# Side-chain chemistry at an antibody interface with the acetolactate synthase small subunit

The site on the acetolactate synthase small subunit posed a problem of mixed chemistry. Its helices placed greasy side chains beside acidic ones, and the neighboring loops offered amides and backbone groups. A binder had to cover the nonpolar surface without stranding the polar groups around it.

Target sequence: MDQFQQYNHTPQRRVISLLVDNQNGVLARVASLFCRRGFNIDSLTVSATNDPAISRITVTLHGDEQALSQLLLQTERLEVTRQIFELDPAKSLQRELLLLKVACDNQNRAELREISAIYKAKIIDLSPDSMVFELTGKPDKIDAFLTMFNGYEILEQCRTGVTALERGGKHEHMQKPKQEVSESQFPLPGMHCPEA

Starting antibody Fv: VH: EVQLQQSGAELVKPGSSVKISCKTSGDNIDGVRINWVKQSHGKSLEWIGNILFLIRSTRYNQKFKGKATLTVDKSSSTAYIQLNSLTSEDSAVYYCARLGPQNPRTLIFKGFYWGQGTTLTVSS VL: DIVMTQSPASLSASVGDTVTITCRASEFIKNFLTWYQQKQGGSPQLLVYAASNLGDAVPSRFSGSGSGTQFSLKINRLQPEDFGTYYCQHYRRVPSAFGGGTKLEIK

Modelled complex:
């Protein structure tokens, strides 16, 4: 992917990490905001964090820098949002799981096995007429793996969507203060530093 | 967008060999499979075989085993068919063809693409 | 090997007519069948894939149908540019094979 000039004319895949209150209905509120603002979500994953009060939502979508900056500002204003930020691919770890079921027969089984071995996918189910692959990796690796099956009969496909973390320890935006509700009612309320 | 550009027409003598090239475009060449097809004058199309760039695995129509050899060069995104021990029955137009890319997120095919053809004439 | 029998071998029709071309496979091929158009002096071009799906930018007056062993290509409201030869091809297994072709001549 070396078409630098295409970046100016083609929206790029963006990965957003969103930390929200672990409450009923939070996922639906976030998804509705993204859709109402005209963004088409490519994938969305939700999981608890190490803090039981906080969930992580990882969203992938296509858009340019300006559109994404507006989305981040709008989402940050939701009362349930604790933090939201875009992940830099160079400074993050991103993974996805694929399950892929392909029809097979005596003529193609060996080729399918060799493709799987090159991508280090696992064959997790084998029948006389089908083969199921499991592949965990970066989204680009998953996409590349899928292109090997052009011309094959794909029977079923499942992708989890992206899960992601920043590399390294703490980052400067992780302790961003939220709007204070009442300082006199809390001994030491959370603090957010507004981001640009 | 897929383009297939074949080498030019060939005029050769019986008993010789010829190598026809097919250059394809696209970002990910590894998943590309090039099919080769023969069309003799006034006759239908015959599938010769195909080759997958990633692992260079080949599949041949038994009729063409020994006659045709399929190879690829990943660095130039080029597939080749070599035809040996040529006779007048090998005179034909030879095509390369491939499936268009499948969008991995929507699974929509873009079609099936053919080269312009290479006319081979074998004459004494 | 799977043999594709295509009929008719040739066909004459007027602009505006509706024509149907058929292919029969000697064995069950599911929907692994493509239809191509080849104009004189040109390469084959995809019309229909997977028996019934139109290729990109193919006019809706073309349609494919069938499954298993019997397949048809229908051309409605024939246009002057539809002149040429039509082929079916199966991809069920190696070797792949083409039908004998149907030459469509416009009166």
């Amino acid at each position: 992917m070396d078409q630098f000039q295409q970046y100016n004319h083609t929206p790029q895949r963006r990965v957003i990490s969103l930390l929200v209150d672990n409450q009923n209905g939070v996922l639906a509120r976030v998804a509705s905001l993204f859709c109402r603002r005209g963004f088409n979500i490519d994938s969305l994953t939700v999981s608890a964090t190490n803090d039981p009060a906080i969930s992580r939502i990882t969203v992938t979508l296509h858009g340019d820098e300006q559109a994404l900056s507006q989305l981040l500002l709008q989402t940050e204003r939701l009362e349930v949002t604790r933090q939201i930020f875009e992940l830099d691919p160079a400074k993050s770890l991103q993974r996805e799981l694929l399950l892929l079921k392909v029809a097979c027969d005596n003529q193609n089984r060996a080729e399918l096995r060799e493709i799987s071995a090159i991508y280090k996918a696992k064959i997790i189910d084998l029948s006389p007429d089908s083969m199921v692959f499991e592949l965990t990796g970066k989204p680009d690796k998953i996409d590349a793996f899928l292109t090997m099956f052009n011309g094959y009969e794909i029977l079923e496909q499942c992708r989890t969507g992206v899960t992601a973390l920043e590399r390294g320890g703490k980052h400067e935006h992780m302790q961003k203060p939220k709007q204070e509700v009442s300082e006199s009612q809390f001994p030491l309320p959370g603090m957010h530093c507004p981001e640009a | 967008e897929v383009q297939l550009q074949q080498s030019g027409a060939e005029l050769v003598k019986p008993g010789s060999s010829v190598k026809i090239s097919c250059k394809t475009s696209g970002d990910n060449i590894d998943g590309v499979r090039i099919n080769w097809v023969k069309q003799s004058h006034g006759k239908s199309l015959e599938w010769i075989g195909n080759i997958l760039f990633l692992i260079r695995s080949t599949r041949y129509n038994q009729k063409f085993k020994g006659k045709a050899t399929l190879t690829v060069d990943k660095s130039s995104s080029t597939a080749y068919i070599q035809l040996n021990s040529l006779t007048s029955e090998d005179s034909a137009v030879y095509y390369c063809a491939r499936l268009g890319p499948q969008n991995p997120r929507t699974l929509i095919f873009k079609g099936f693409y053919w080269g312009q053809g290479t006319t081979l004439t074998v004459s004494s | 090997d799977i043999v594709m029998t295509q009929s008719p071998a040739s066909l004459s029709a007027s602009v505006g007519d509706t024509v149907t071309i058929t292919c029969r496979a000697s064995e069950f091929i599911k929907n692994f069948l493509t239809w191509y158009q080849q104009k004189q002096g040109g390469s084959p071009q995809l019309l229909v894939y997977a028996a019934s799906n139109l290729g990109d930018a193919v006019p809706s007056r073309f349609s494919g149908s069938g499954s298993g062993t019997q397949f048809s290509l229908k051309i409605n409201r024939l246009q002057p540019e539809d002149f040429g030869t039509y082929y079916c091809q199966h991809y069920r297994r190696v070797p792949s094979a083409f039908g004998g072709g149907t030459k469509l001549e416009i009166k």

Residues are numbered sequentially along each chain, not by an antibody convention. All structures and outcomes here were computed, and none was tested experimentally. Each step mutated the parent, meaning the best design up to that point.

## Step 1: heavy-chain Pro104Val

Versus the parent, the Pro104Val variant was predicted to be the weaker binder. In CDR-H3, the proline had rested against target Asp143 and Leu146, whereas valine found no lasting partner. The pose shifted, and heavy-chain Arg33 and Leu99 lost their contacts with target Tyr152 and Asn150, respectively. Proline restricts the backbone, so it may have steadied this version of the loop. The parent was kept.

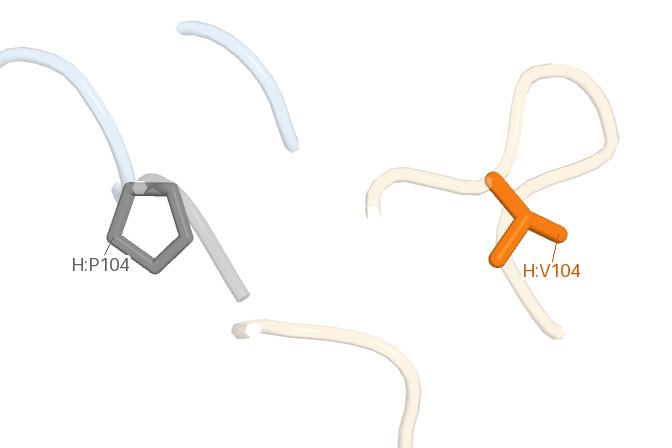
Heavy-chain Pro104Val, with the old binder laid onto the new pose, the old side chain gray and the new one orange; target residues, blue in the close-ups, are too distant to appear here. Dashes in these pictures mark polar contacts in a single prediction; the description keeps to bonds found in a majority of the models.

## Step 2: heavy-chain Asn28Ser and Ile55Thr, light-chain Val94Leu

Asn28Ser, Ile55Thr and Val94Leu together were predicted to reduce affinity sharply. In the parent, Asn28 had grazed target Ala144 and Thr147, Ile55 had leaned on target Glu114, and the Val94 backbone had hydrogen-bonded to target Gln107. The variant could not be placed reliably. Threonine would offer less nonpolar surface at position 55, but no single mutation could be blamed, and all were dropped.

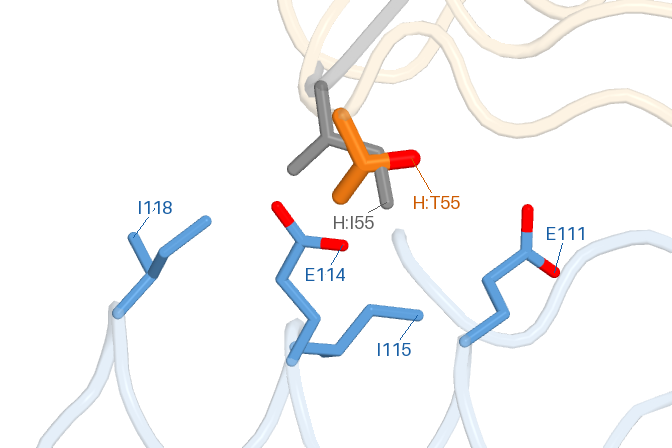
Heavy-chain Ile55Thr with target Glu111, Glu114, Ile115 and Ile118.

## Step 3: heavy-chain Gln102Phe

The Gln102Phe variant engaged the target more strongly than the parent in the prediction. This CDR-H3 glutamine had lain against target Asn150 alone. Phenylalanine kept that contact and reached target Leu146 and Thr147, while heavy-chain Pro104 also settled against Thr147. The broad ring probably suited the leucine side chain and threonine methyl better than a polar amide had. This variant became the parent.

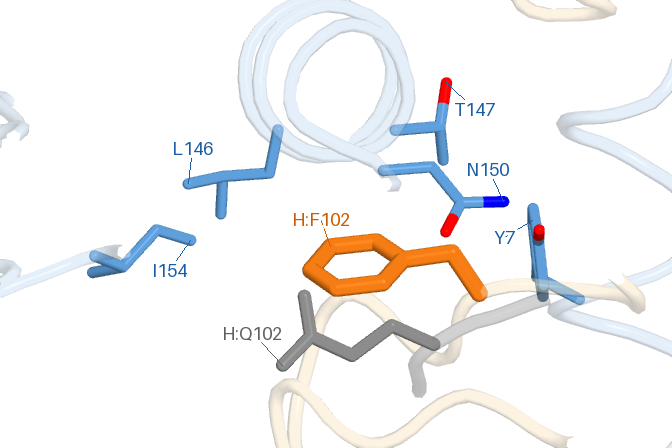
Heavy-chain Gln102Phe with target Tyr7, Leu146, Thr147, Asn150 and Ile154.

## Step 4: heavy-chain Gly31His and Ile55Leu, light-chain Val94Asn

Gly31His, Ile55Leu and Val94Asn were computed to make the antibody bind better. In CDR-H1, histidine laid a ring against target Thr147 and Met148, which glycine had only brushed. Leu55 retained isoleucine's contacts with target Glu114 and Ile118, and Asn94 lost the backbone hydrogen bond to target Gln107. Heavy-chain Leu52 gained target Met148, while Pro104 left Thr147. Better coverage around Met148 was a plausible cause, though no mutation was isolated. All three were carried forward.

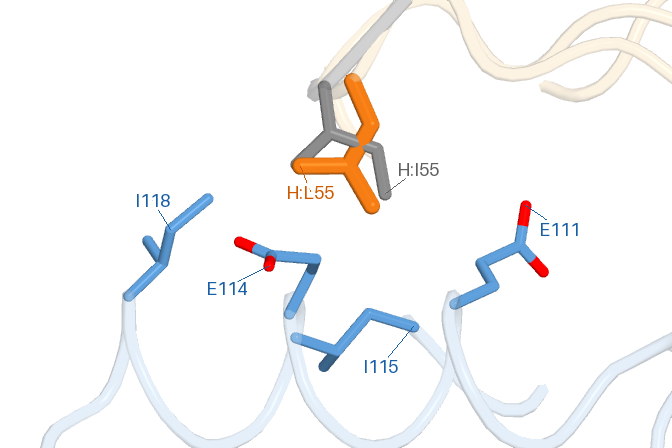
Heavy-chain Ile55Leu with target Glu111, Glu114, Ile115 and Ile118.

## Step 5: heavy-chain Leu99Gln

With Leu99Gln swapped in, the antibody was expected to bind much like the parent. Glutamine preserved this CDR-H3 position's contact with target Asn150 and added a hydrogen bond to the backbone of target Gly151. That bond may only have repaid the cost of taking an amide out of water. The parent stayed.

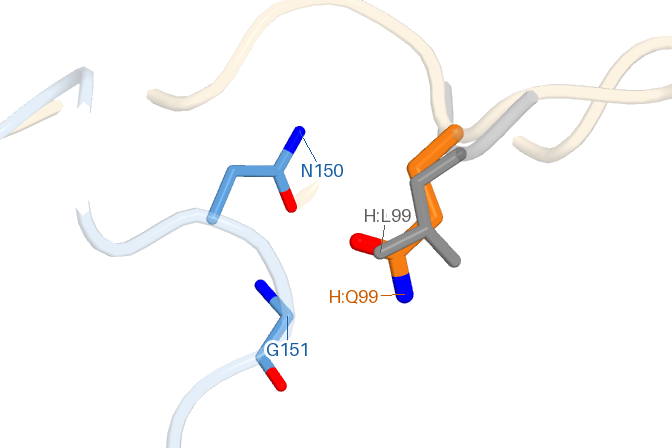
Heavy-chain Leu99Gln with target Asn150 and Gly151.

## Step 6: heavy-chain Arg33His, Arg59Phe and Phe102Asn

The variant carrying Arg33His, Arg59Phe and Phe102Asn was predicted to be a far weaker binder than the parent. Both arginines had formed salt bridges with target Glu111, and Arg59 had hydrogen-bonded to target Tyr152. Phenylalanine is uncharged and histidine mostly so, while Asn102 lacked the ring that had covered target Leu146, Thr147 and Asn150. No dependable pose emerged, and either kind of loss could have mattered. The set was discarded.

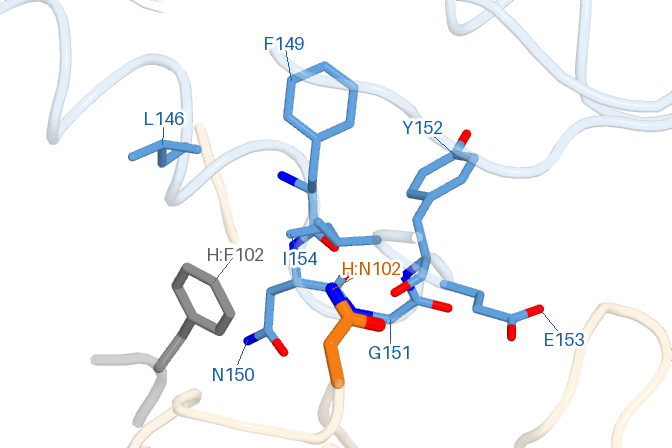
Heavy-chain Phe102Asn laid onto the parent's pose, with target Leu146 and the stretch from Phe149 to Ile154.

## Step 7: light-chain Phe32Leu

Phe32Leu was predicted to roughly preserve the parent's affinity. The CDR-L1 ring had lain against target Glu153, and the smaller leucine made no persistent contact. As the pose shifted, heavy-chain Gly100 lost its hydrogen bond to target Asn150, but heavy-chain Leu55 reached target Glu111 and Arg59 bonded to target Gln107. These exchanges may have canceled out. The parent was retained.

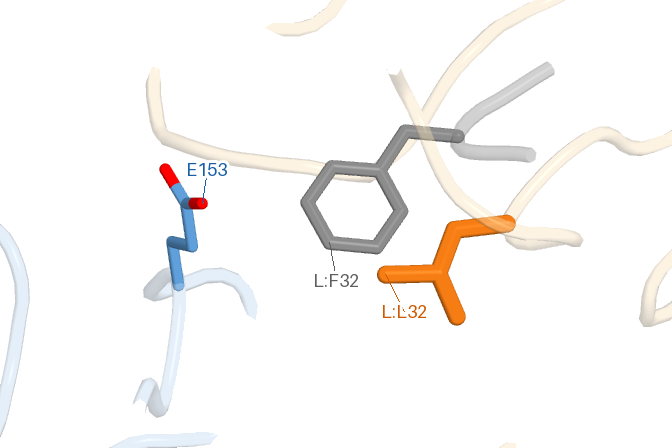
Light-chain Phe32Leu with target Glu153.

## Step 8: heavy-chain Arg33Phe and Arg59Thr

The Arg33Phe and Arg59Thr variant was computed to engage the target far less strongly than the parent. It had no trustworthy pose, even with heavy-chain Phe102 intact. Neither replacement could supply the positive charge that had paired with target Glu111. This suggested that the arginines mattered as a pair, without showing which mattered more. Neither mutation was kept.

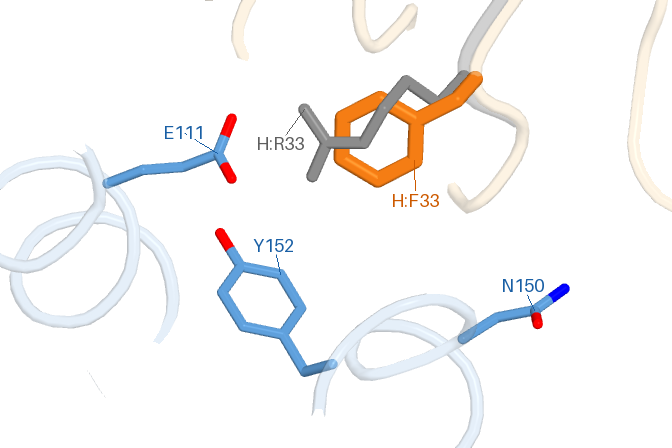
Heavy-chain Arg33Phe laid onto the parent's pose, with target Glu111, Asn150 and Tyr152.

## Step 9: light-chain Lys30His

Lys30His made the antibody bind about the same in the prediction. The CDR-L1 lysine had formed a salt bridge with target Glu153, which histidine scarcely reached. In the shifted pose, light-chain Phe32 also left Glu153. Heavy-chain Gly100 and Phe102 lost contacts with target Asn150, while His31 and Arg33 gained hydrogen bonds to it. The salt bridge thus appeared replaceable, and the parent stayed.

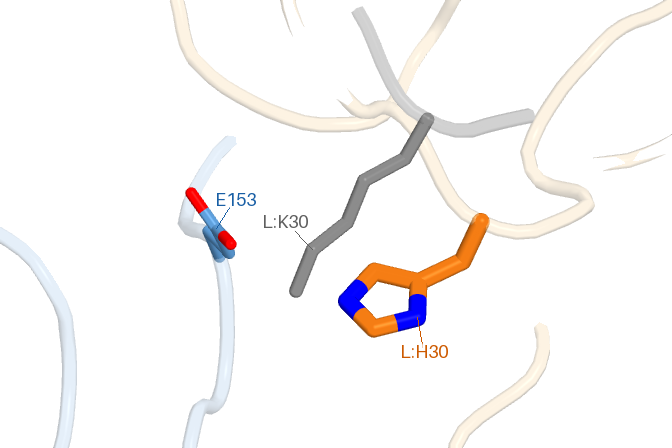
Light-chain Lys30His with target Glu153.

## Step 10: heavy-chain His31Gly and Phe102Gln

With His31Gly and Phe102Gln swapped in, the antibody ended up a weaker predicted binder. Both restored starting residues. Glycine again only skimmed target Thr147 and Met148, glutamine kept just Asn150, and heavy-chain Pro104 lost target Leu146. The result supported covering this helix with rings, though it did not separate their contributions. The parent was kept.

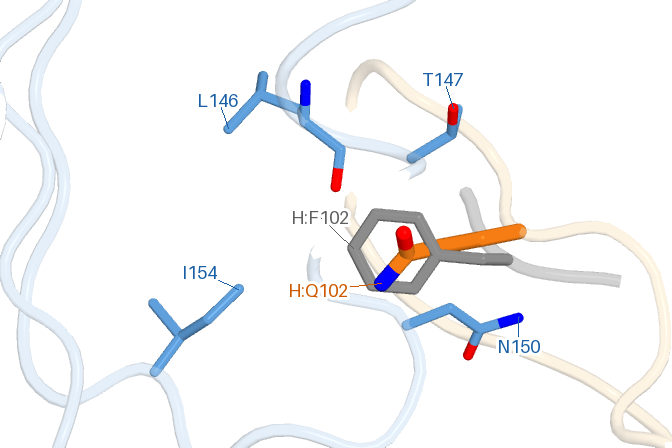
Heavy-chain Phe102Gln with target Leu146, Thr147, Asn150 and Ile154.

## Step 11: heavy-chain His31Leu and Phe102Gln, light-chain Asn94Val

Versus the parent, the His31Leu, Phe102Gln and Asn94Val variant was predicted to be much the weaker binder. It adopted a different pose. Leu31 kept target Met148 but traded Thr147 for Ile118 and Tyr119, Gln102 had no stable contact, and Val94 moved from near target Gln107 to Gly151. The new nonpolar contacts apparently did not make up for the lost arrangement. The set was dropped.

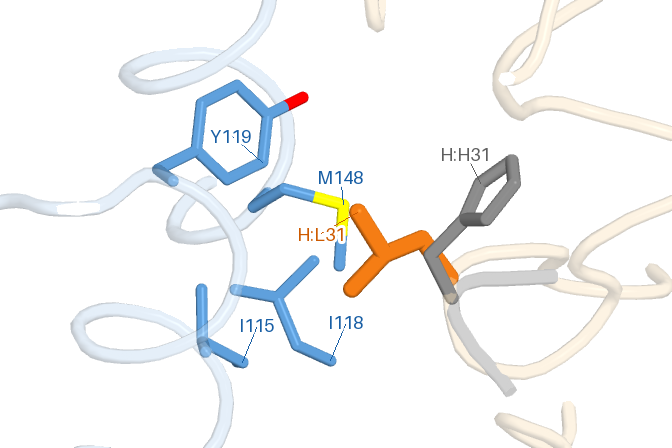
Heavy-chain His31Leu, with the old binder laid onto the new pose, beside target Ile115, Ile118, Tyr119 and Met148.

## Step 12: heavy-chain Leu99Gln and Pro104Val

Leu99Gln with Pro104Val was predicted to enhance affinity over the parent. Gln99 stayed against target Asn150 and hydrogen-bonded to its backbone. Unlike in step 1, Val104 retained proline's contacts with target Asp143 and Leu146. Heavy-chain Leu107 took up Leu146 as Phe102 left it, and light-chain Arg93 met target Gln107.

Gln99 alone had been neutral on this parent, and Val104 unfavorable on the starting design. The benefit therefore seemed to depend on context, perhaps because neighboring residues now supported a loop without proline. Both mutations were carried forward.

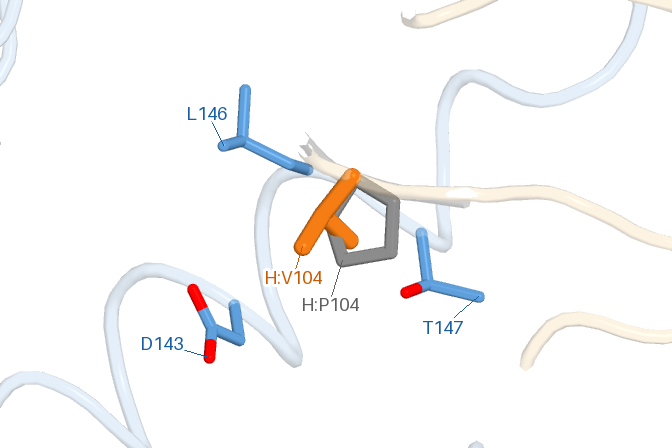
Heavy-chain Pro104Val with target Asp143, Leu146 and Thr147.

## Step 13: heavy-chain Ile29Leu, Arg33Tyr and Gly100Ser

The Ile29Leu, Arg33Tyr and Gly100Ser variant engaged the target far less strongly than the parent in the prediction, and its placement was uncertain. Ile29 had made no regular target contact. Arg33 had bonded to target Glu111 and Tyr152, and the Gly100 backbone to target Asn150. Tyrosine removed a charge and serine may have constrained the loop, but their effects could not be separated. The parent stayed.

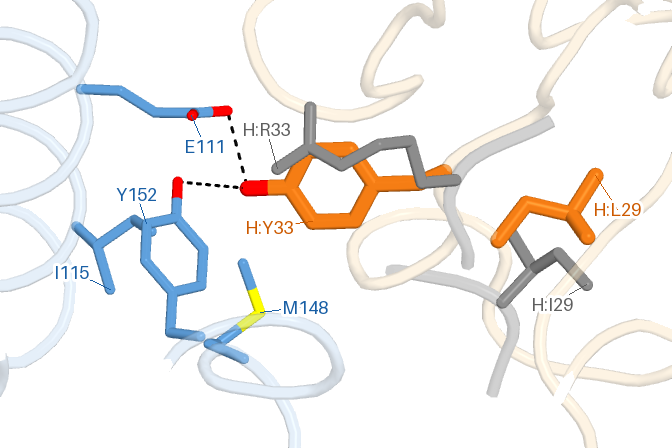
Heavy-chain Arg33Tyr and Ile29Leu with target Glu111, Ile115, Met148 and Tyr152.

## Step 14: heavy-chain Leu52Tyr and Ser57Thr, light-chain Phe32Leu

Leu52Tyr, Ser57Thr and Phe32Leu were computed to make the antibody bind much worse, leaving no reliable pose. Leu52 had fitted against target Glu111 and Met148, Ser57 had hydrogen-bonded to Glu111, and Phe32 had touched target Glu153. Since Phe32Leu had been tolerated on an earlier parent, crowding by the larger CDR-H2 side chains was the likelier explanation. None was kept.

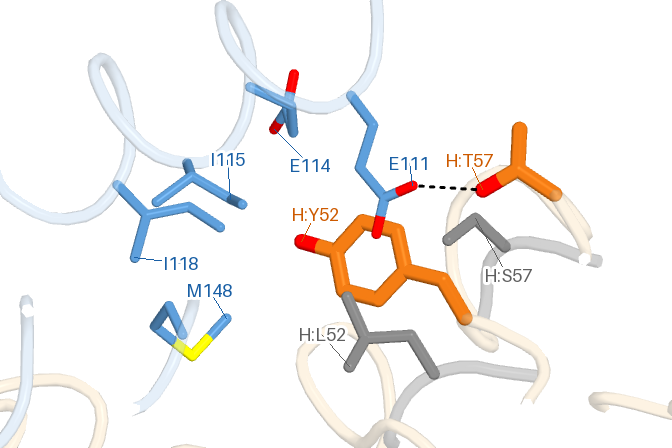
Heavy-chain Leu52Tyr and Ser57Thr with target Glu111, Glu114, Ile115, Ile118 and Met148.

## Step 15: heavy-chain Phe102Ala and Val104Glu

With Phe102Ala and Val104Glu swapped in, the antibody became a far weaker predicted binder, without a credible pose. Alanine removed the ring that had covered target Thr147 and Asn150. Glutamate introduced negative charge where valine had met target Asp143 and Leu146. Lost packing and charge repulsion were both plausible causes. The parent was retained.

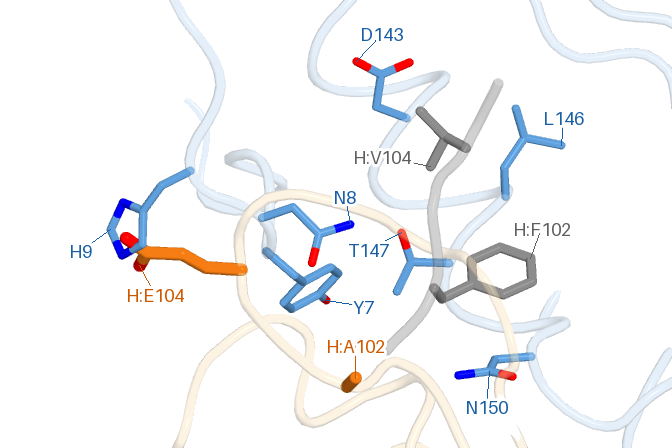
Heavy-chain Val104Glu and Phe102Ala laid onto the parent's pose, with nearby target residues including Asp143, Leu146, Thr147 and Asn150.

## The resulting design and what the target favored

The best design came from step 12. It carried heavy-chain Gly31His, Ile55Leu, Leu99Gln, Gln102Phe and Pro104Val, plus light-chain Val94Asn. Its interface was modeled with confidence, and it was predicted to bind far better than the starting antibody.

Final antibody Fv: VH: EVQLQQSGAELVKPGSSVKISCKTSGDNIDHVRINWVKQSHGKSLEWIGNILFLLRSTRYNQKFKGKATLTVDKSSSTAYIQLNSLTSEDSAVYYCARQGPFNVRTLIFKGFYWGQGTTLTVSS VL: DIVMTQSPASLSASVGDTVTITCRASEFIKNFLTWYQQKQGGSPQLLVYAASNLGDAVPSRFSGSGSGTQFSLKINRLQPEDFGTYYCQHYRRNPSAFGGGTKLEIK

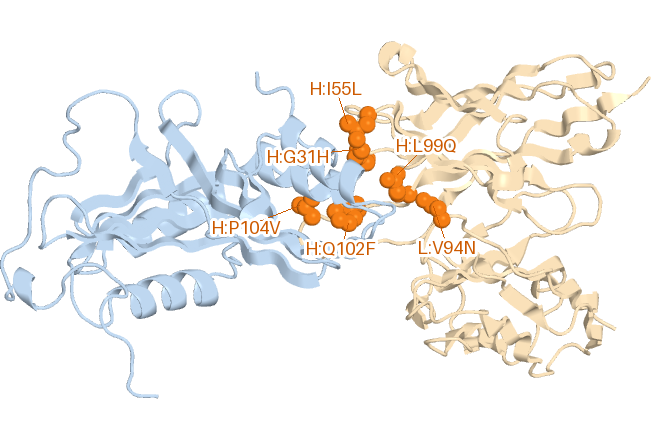
The final complex, with the target pale blue, the binder pale orange and the side chains that differ from the start as orange spheres.

The predictions favored covering the target's Leu146–Met148 helix surface. An aromatic ring at heavy-chain 102 had the clearest support, accompanied by His31 and by leucines at heavy-chain 52, 54 and 107. Around target Asn150, they favored packing combined with hydrogen bonds, supplied by heavy-chain Gln99 and the Gly100 backbone. Heavy-chain 104 suited a compact nonpolar residue, with the choice of proline or valine depending on its surroundings.

At target Glu111, the predictions favored positive charge and a small hydrogen-bond donor, provided by heavy-chain Arg33 and Ser57. Heavy-chain Arg59 had shared that salt bridge earlier but ended bonded to the backbone of target Gln107. The light-chain contacts with target Glu153 were more forgiving.

The changes to avoid, each inferred from combined mutations, were removing heavy-chain Arg33, enlarging heavy-chain 52 and 57, stripping the ring from heavy-chain 102, and placing an acid beside target Asp143.